# Notebook: a nanobody against an S-adenosylmethionine decarboxylase proenzyme

The target is S-adenosylmethionine decarboxylase proenzyme from Actinomycetes, possibly one domain of it.

Target sequence: MSALAPIGEFHGRHVVAQLAGVEGALLDDVVYLEQALHMAAVEAGAKVRQVVSERFEPHGVTVVAILSESHATLHTYPEIGACYVDIFTCGDSADPENAVRVLLTALRPQTHESTTIERGMPSSADDQPQGAAR

Starting nanobody, the first parent sequence: DVQLQESGGGSVQAGGSLTLSCTASGLDISRYAVGWYRQAPGKERELIATIFRRGTTLYKDSVQGRFIITRDNTGDNTKSTVTLQMNRLKPEDTAVYYCNTYNPSTQEETWGQGTRVTVSS

Here is the predicted structure of the unmutated complex.
């Protein structure tokens, strides 16, 4: 691990999560999943442009929300009670962990794991802080 | 034509209670998640409470424990009402309150016209 400088003006936070022990009927309910992902993105502070989905045989749903500068997705595996989540939000006021919280409420998994990744390039030299610790 | 209508706003002293209602025409809101938003003067609209189709609720921390969102799907789908019970109101709850729903099939958000709540200290 390394200490990282704060990121510049084009930055975002990316949460990947996996939910386990989810009721299978929820994981095949396309409309429920679409609305849950939409509300999750709103709670993260993102503007939703479009929500698209695909149902797979024999089971499973993928939902993708296109956000103003990013995305949110979920993929379900009802056969094993799993849902894999990918939330990327941009800007200082957006927080993808709020989206995960909505999905935990909507899907009520028995367990979950998540990882947050900071994304962004250093800004131009005048904007880049020197020697800061976080 | 799909429309949402809020009612129940008004003026109340701090510590008081109000109940807001959201009804729909042209849409069966029992099939959708419904959100309550508010917009305080000079601020952006914020989502404060959600009720999902299957009954699960979510609240923003600032209203958790004070506001209660419920849905009444009595009879036909055409009579569904979503209610926001607001208790222990504070001056910072002063805002215009909107209900909202999102239809993924049409990619449309529908907003009500808003109902004003004023909480005086």
């Amino acid at each position: 691990m390394s200490a990282l400088a704060p990121i510049g003006e084009f930055h975002g936070r990316h949460v990947v999560a996996q939910l386990a022990g989810v009721e299978g009927a929820l994981l095949d309910d396309v409309v429920y999943l679409e609305q849950a992902l939409h509300m999750a993105a709103v709670e993260a502070g993102a503007k939703v442009r479009q929500v698209v989905s695909e149902r797979f045989e024999p089971h499973g749903v993928t939902v993708v929300a296109i956000l103003s500068e990013s995305h949110a997705t979920l993929h379900t595996y009802p056969e094993i009670g799993a849902c894999y989540v990918d939330i990327f939000t941009c800007g200082d006021s957006a927080d993808p962990e709020n989206a995960v919280r909505v999905l935990l409420t909507a899907l009520r998994p028995q367990t979950h794991e998540s990882t947050t990744i900071e994304r962004g390039m250093p800004s131009s030299a005048d904007d880049q802080p020197q020697g800061a610790a976080r | 034509d799909v429309q949402l209508q809020e009612s129940g706003g008004g003026s109340v002293q701090a510590g008081g209670s109000l109940t807001l209602s959201c009804t729909a025409s042209g849409l069966d809101i029992s099939r959708y998640a419904v959100g309550w938003y508010r917009q305080a003067p000079g601020k952006e609209r914020e989502l404060i409470a959600t009720i999902f189709r299957r009954g699960t609720t979510l609240y923003k921390d600032s209203v958790q424990g004070r506001f209660i969102i419920t849905r009444d799907n009595t009879g036909d789908n055409t009579k569904s009402t979503v209610t926001l019970q607001m208790n222990r109101l504070k001056p910072e709850d002063t805002a215009v309150y909107y209900c909202n729903t999102y239809n993924p099939s049409t990619q449309e958000e529908t907003w009500g016209q808003g109902t004003r709540v004023t909480v005086s200290s």

The complexes are computed models, and each verdict on binding is read from those models; nothing here is a laboratory measurement.

## Step 1

Were the binder to take on T50H, R53L, R54S and Y59F, all in CDR2, the predicted result would be a loss of binding. In the parent sequence, R53 and R54 both form salt bridges with the target's D29, and T50 packs against target M39. H50 instead H-bonds to R108 and the backbone of T105, and F59's backbone H-bonds to Q35. L53 makes no lasting contact, and S54 only grazes E43. The whole binder also sits differently. Losing two positive charges near an acidic residue probably hurts. The parent stays.

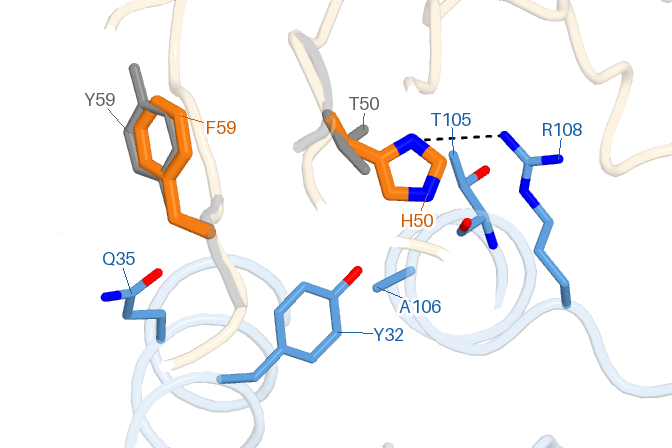
Close-up of T50H and Y59F near target residues Y32, Q35, T105, A106 and R108, with the old binder laid onto the new pose; old side chains are gray, new ones orange and target residues blue. Each close-up shows one of several predicted models, with close polar atoms joined by dashes; the discussion ignores those that don't recur across predictions.

## Step 2

With Y32H (CDR1) and P104S (CDR3) in place, predicted binding to the target is weaker than for the parent sequence. The binder's Y32 packs on target Q35, while H32 hardly reaches it. P104 packs on E34 and Q35; S104 gains an H-bond to E34 but keeps only the E34 packing. The backbone H-bond from the binder's Y102 to Q35 also disappears. The smaller, more polar side chains probably cover Q35 less well, though the two mutations cannot be separated. The parent is unchanged.

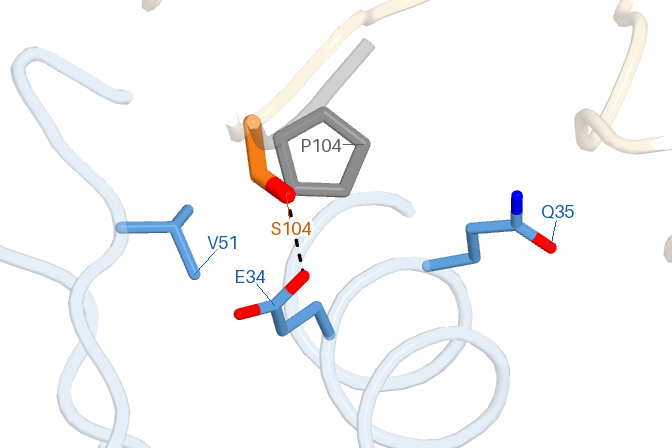
Close-up of P104S beside target residues E34, Q35 and V51.

## Step 3

If A33H (CDR1) and F52V (CDR2) go ahead, the parent sequence is expected to be by far the better binder. In the parent, A33 packs on target Q35 and H-bonds to it through its backbone, while F52 fills a greasy patch made by the target's Y32, A36, M39 and A106. The model finds no reliable placement for the variant, so its new contacts cannot be read. Valine is smaller than phenylalanine and lacks its ring, which may leave that patch underfilled. Neither mutation is kept.

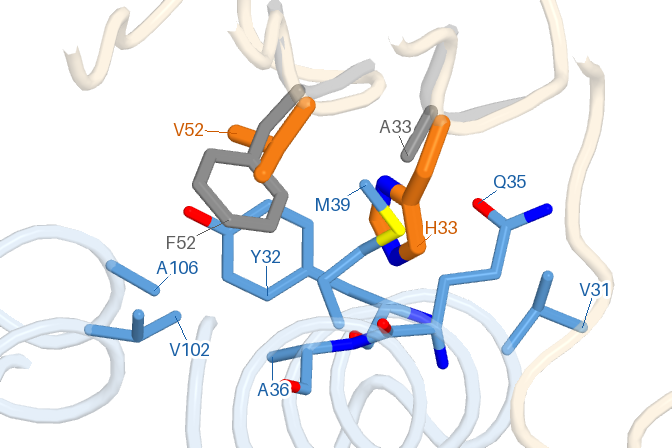
Close-up of F52V and A33H, with the variant laid onto the earlier design's pose, near target residues V31, Y32, Q35, A36, M39, V102 and A106.

## Step 4

Summary for Y32N (CDR1) and Q107N (CDR3): a large predicted setback. N32 merely brushes target Q35, where the binder's Y32 had packed. N107 does just what Q107 did, packing on Q50 and H-bonding to the backbone of V51. Elsewhere, R31 gains a backbone H-bond to Q35 and Y102 an H-bond to the backbone of V51, but Y102's backbone H-bond to Q35 and P104's packing there are lost. Weaker cover of Q35 may contribute, yet these contacts don't fully explain so large a drop. The parent stays.

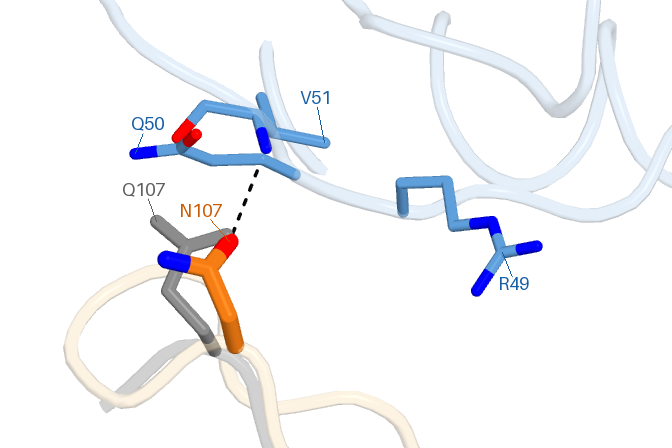
Close-up of Q107N beside target residues R49, Q50 and V51.

## Step 5

Once R53F and L58Y (CDR2) and Y102K and E109H (CDR3) are introduced, the modelled interaction weakens greatly. The parent's R53 pairs with D29, L58 packs on V102 and T105, Y102 packs on H38 and V51, and E109 H-bonds to H38. The variant has no dependable modelled position, so none of its replacement contacts can be trusted. Swapping R53 for an uncharged ring removes a charge match with D29, one plausible cost among four mutations. All four are dropped.

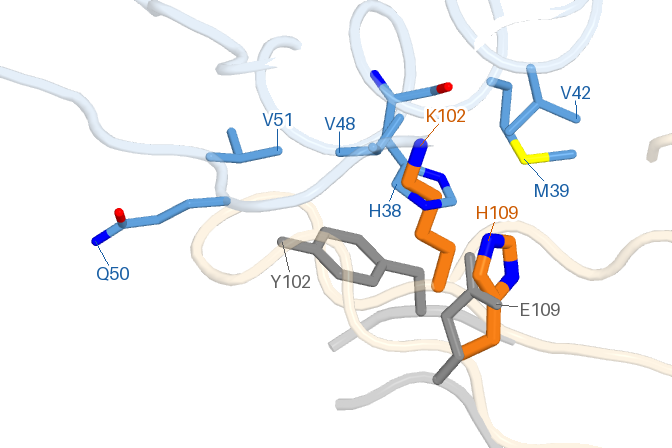
Close-up of Y102K and E109H, with the variant laid onto the earlier design's pose, near target residues H38, M39, V42, V48, Q50 and V51.

## Step 6

Were the binder to take on G35I (CDR1), F52V and R54I (CDR2) and Y102T (CDR3), the expected result would be a large loss of binding. G35 lies close to target M39 with little contact, F52 fills the Y32, A36, M39 and A106 patch, R54 pairs with D29, and Y102 packs on H38 and V51. Again the model cannot place the variant reliably. Trading two aromatic side chains for smaller ones probably gives up contact area, but no single mutation can be blamed. The parent carries on.

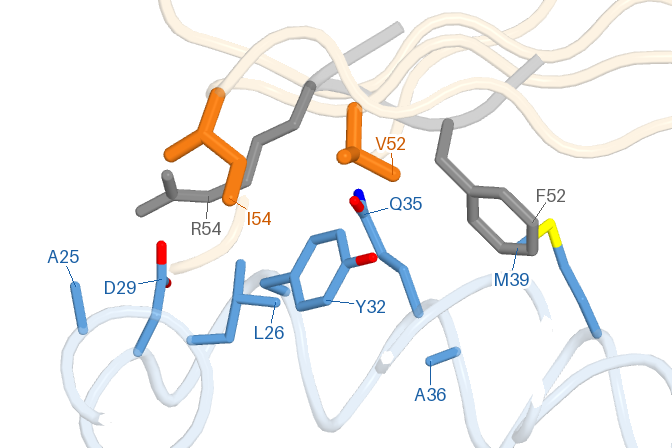
Close-up of F52V and R54I near target residues A25, L26, D29, Y32, Q35, A36 and M39.

## Step 7

With T56I and L58F in place, both in CDR2, predicted binding to the target is stronger than for the parent sequence. T56 touches only target T105; I56 packs on T105, A106 and R108. L58 packs on V102 and T105, and F58 keeps both while adding E43 and R101. Larger nonpolar side chains probably bury more of this surface, though the pair was tried together. Both mutations are carried forward in the new parent.

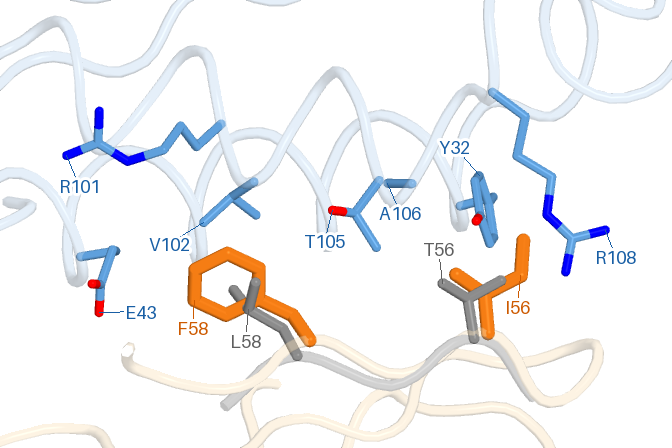
Close-up of T56I and L58F near target residues Y32, E43, R101, V102, T105, A106 and R108.

## Step 8

If A33G (CDR1) and F52M (CDR2) go ahead, the new parent sequence is predicted to be by far the better binder. M52 touches the same four target residues as F52: Y32, A36, M39 and A106. G33 keeps the backbone H-bond to Q35 but loses A33's packing. R53 gains packing on target Y32, while L47 loses M39 and Y102 loses its backbone H-bond to Q35. Methionine's lack of an aromatic ring may matter, but the contact list alone doesn't account for the size of the drop. The parent holds.

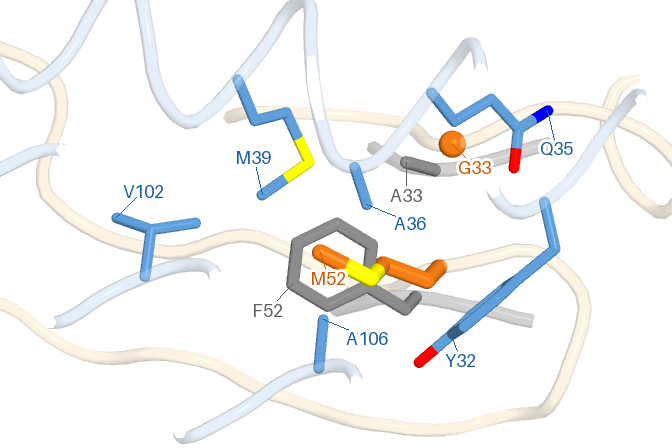
Close-up of F52M and A33G near target residues Y32, Q35, A36, M39, V102 and A106.

## Step 9

Summary for Y32L (CDR1) and I56L (CDR2): a predicted setback. L32 packs on target Q35, which the parent's Y32 only skims. L56 keeps A106 and R108 but drops T105, and L47 in the framework loses its packing on M39. Leucine is as greasy as isoleucine but differently branched, so it may fit this spot less well. The gain at Q35 evidently doesn't compensate in the model. Neither mutation is adopted.

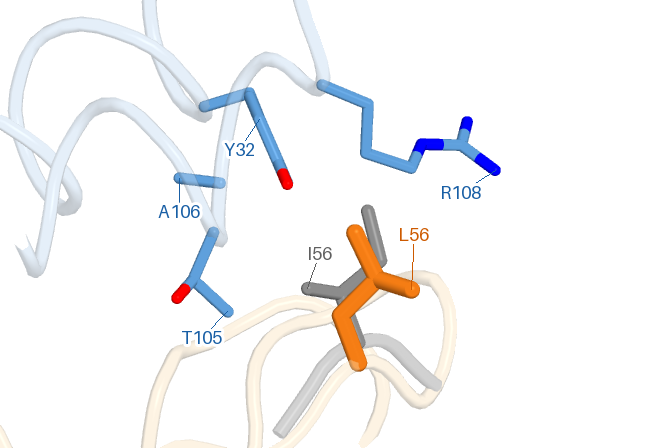
Close-up of I56L near target residues Y32, T105, A106 and R108.

## Step 10

Once R31T (CDR1) and Q107G (CDR3) are introduced, the predicted interaction persists essentially unaltered. R31 and T31 both make only marginal contact with target Q35. Q107 packs on Q50 and H-bonds to the backbone of V51; G107, with no side chain to offer, does neither. E109 gains packing on H38, which may offset part of that loss. The parent sequence is retained without these mutations.

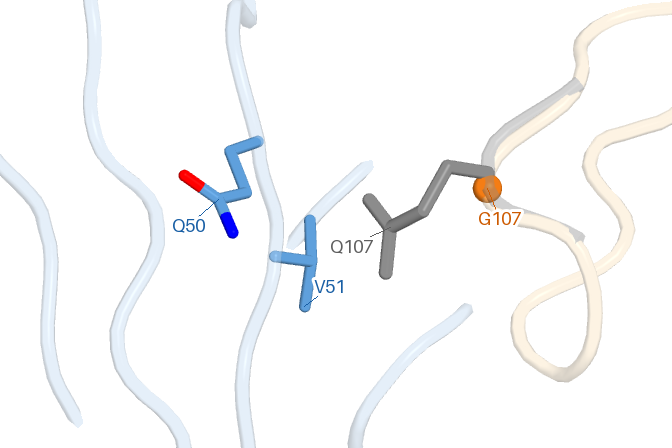
Close-up of Q107G beside target residues Q50 and V51.

## Step 11

Were the binder to take on F52Y (CDR2) and Y102V (CDR3), the predicted result would be a large loss of binding. F52 packs on the target's Y32, A36, M39 and A106, and Y102 packs on H38 and V51 while its backbone H-bonds to Q35. The variant's position in the model is too uncertain to read. F52Y puts a polar hydroxyl against a mostly nonpolar patch, and Y102V removes a ring; either may hurt. The parent is unchanged.

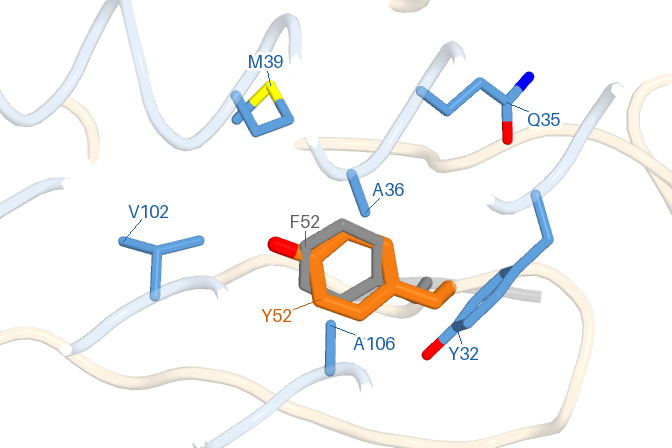
Close-up of F52Y near target residues Y32, Q35, A36, M39, V102 and A106.

## Step 12

With F58L (CDR2) and T106R (CDR3) in place, binding to the target is predicted to be weaker than for the parent sequence. L58 still packs on V102 and T105 but gives up E43 and R101, which F58 also covers. Binder residue 106 makes no steady contact as either threonine or arginine. The smaller side chain at 58 is the likelier cause, an inference that agrees with step 7. F58 stays.

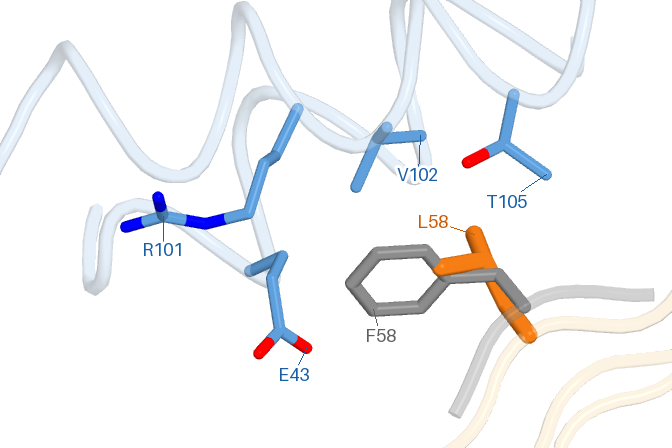
Close-up of F58L near target residues E43, R101, V102 and T105.

## Step 13

If Y32M and A33Y (CDR1), F58R (CDR2) and Y102N (CDR3) go ahead, the parent sequence is expected to be by far the better binder. There are gains: M32's backbone H-bonds to Q35, Y33 reaches Q35, H38 and M39, and R58 forms a salt bridge with E43. But R58 loses R101, N102 barely meets H38, Y37 and L47 lose V42, and F52 loses A36. Extra polar bonds probably don't repay the lost nonpolar packing. The parent remains.

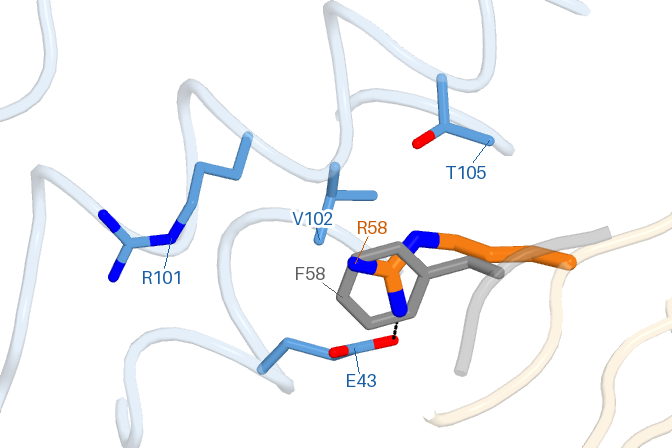
Close-up of F58R near target residues E43, R101, V102 and T105.

## Step 14

Summary for A33L and G35I (CDR1) with R53W and F58G (CDR2): a large predicted setback. The binder settles in a different pose. L33 packs on T105 and A106, I35 on target Y32, and W53 on M39, E43 and V102, with an H-bond to E43. G58 scarcely touches Q35, whereas F58 had packed on four residues. The new contacts evidently don't make up for those lost, including the R53 salt bridge with D29. None of the four is kept.

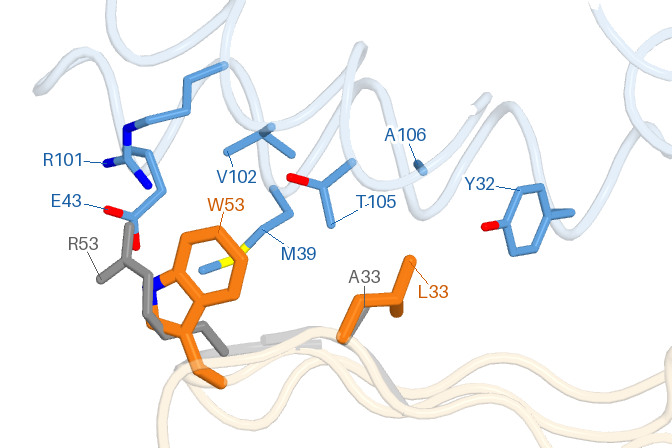
Close-up of R53W and A33L, with the old binder laid onto the new pose, near target residues Y32, M39, E43, R101, V102, T105 and A106.

## Step 15

Once P104Y and E109I are introduced, both in CDR3, the predicted interaction weakens. Y104 looks generous: it packs on E34, Q35, H38 and V51 and H-bonds to H38. I109 loses E109's H-bond to H38. F52 and R53 pick up contacts with Q35, and R53 also with V31, but A33 and Y102 both lose their backbone H-bonds to Q35, and I56 loses R108. The bulkier tyrosine may disturb its surroundings. The parent stays.

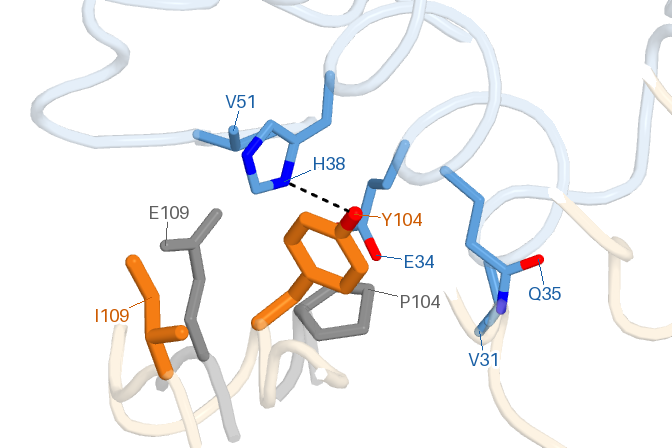
Close-up of P104Y and E109I near target residues V31, E34, Q35, H38 and V51.

## Step 16

Were the binder to take on R31M (CDR1) and R54G (CDR2), the predicted result would be an improvement in binding. M31, like R31, only grazes Q35. G54 gives up R54's packing on L26 and Y32 and its salt bridge with D29, and I56 loses A106. The contacts don't explain the gain. One possibility is that R53, still paired with D29, makes a second positive charge unnecessary. Both mutations join the parent sequence.

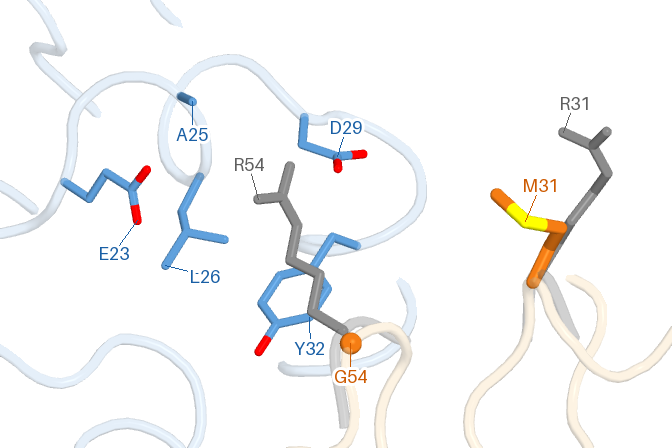
Close-up of R54G and R31M near target residues E23, A25, L26, D29 and Y32.

## Step 17

With Y32N (CDR1), R53K and G54Y (CDR2) and Q107N (CDR3) in place, predicted binding to the target is stronger than for the parent sequence. Y54 packs on L26 and target Y32 and H-bonds to D29, where G54 had no steady contact. K53 keeps R53's salt bridge with D29, N32 packs on and H-bonds to Q35, and N107 repeats Q107's contacts. The new aromatic, polar side chain at 54 probably helps, though it isn't isolated. Notably, Y32N and Q107N fared badly together in step 4, so their effect depends on context. All four are carried forward.

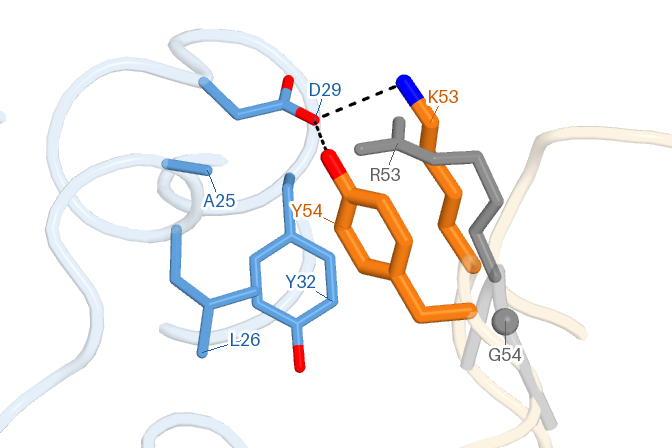
Close-up of R53K and G54Y near target residues A25, L26, D29 and Y32.

## Step 18

If F52I, Y54F and F58Y (CDR2) and N100D (CDR3) go ahead, the parent sequence is predicted to be by far the better binder. The pose changes. D100 gains a salt bridge with R108, but I52 keeps only A106 of F52's contacts while adding T105. F54 moves to M39, losing the H-bond to D29, and Y58 leaves its old partners for L26, D29 and Y32. One new charge pair probably can't replace that packing. The parent from step 17 stands.

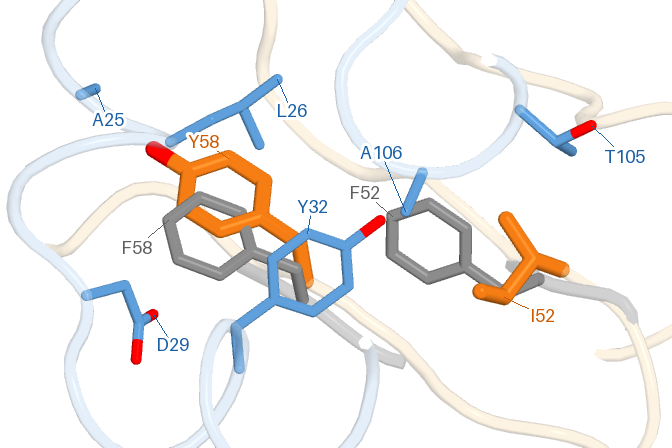
Close-up of F58Y and F52I, with the old binder laid onto the new pose, near target residues A25, L26, D29, Y32, T105 and A106.

## The overall best

The sequence from step 17 is the best of the run, predicted to bind far better than the start. It carries R31M, Y32N, R53K, R54Y, T56I, L58F and Q107N.

Final sequence: DVQLQESGGGSVQAGGSLTLSCTASGLDISMNAVGWYRQAPGKERELIATIFKYGITFYKDSVQGRFIITRDNTGDNTKSTVTLQMNRLKPEDTAVYYCNTYNPSTNEETWGQGTRVTVSS

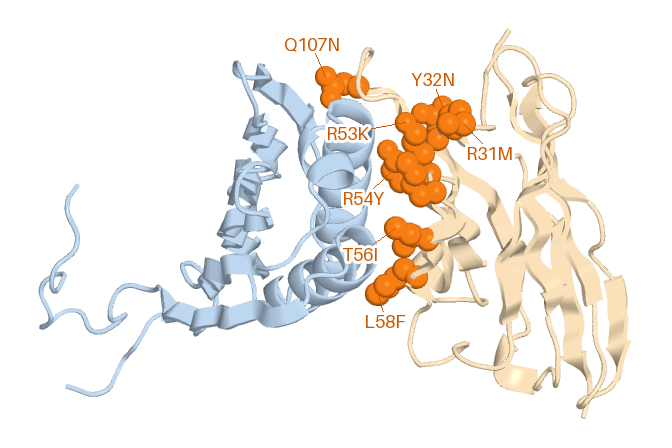
The whole final complex, with the target pale blue, the binder pale orange and the side chains that differ from the start shown as orange spheres.

## What this target wants from a binder

The predictions favor a nonpolar CDR2 core. Keep phenylalanine at 52, against the target's Y32, A36, M39 and A106: valine, methionine, tyrosine and isoleucine all appear in heavily losing steps, though never alone. Favor phenylalanine at 58 and isoleucine at 56, which cover the stretch from R101 to R108; smaller, charged or more polar choices at 58 fared worse in company.

Near D29, keep a positive charge at 53. Position 54 doesn't need one: glycine and then tyrosine both came with gains.

Around Q35, keep small alanine at 33, tyrosine at 102 and proline at 104. Every replacement tried there came in a losing step, with other mutations alongside. Position 32 depends on context, since asparagine both lost and won. Position 107 seems tolerant, as glycine cost little beside R31T. E109, which H-bonds to H38, is best left alone.

Above all, avoid trading buried nonpolar packing for a single new H-bond or salt bridge. In these models, that exchange rarely pays.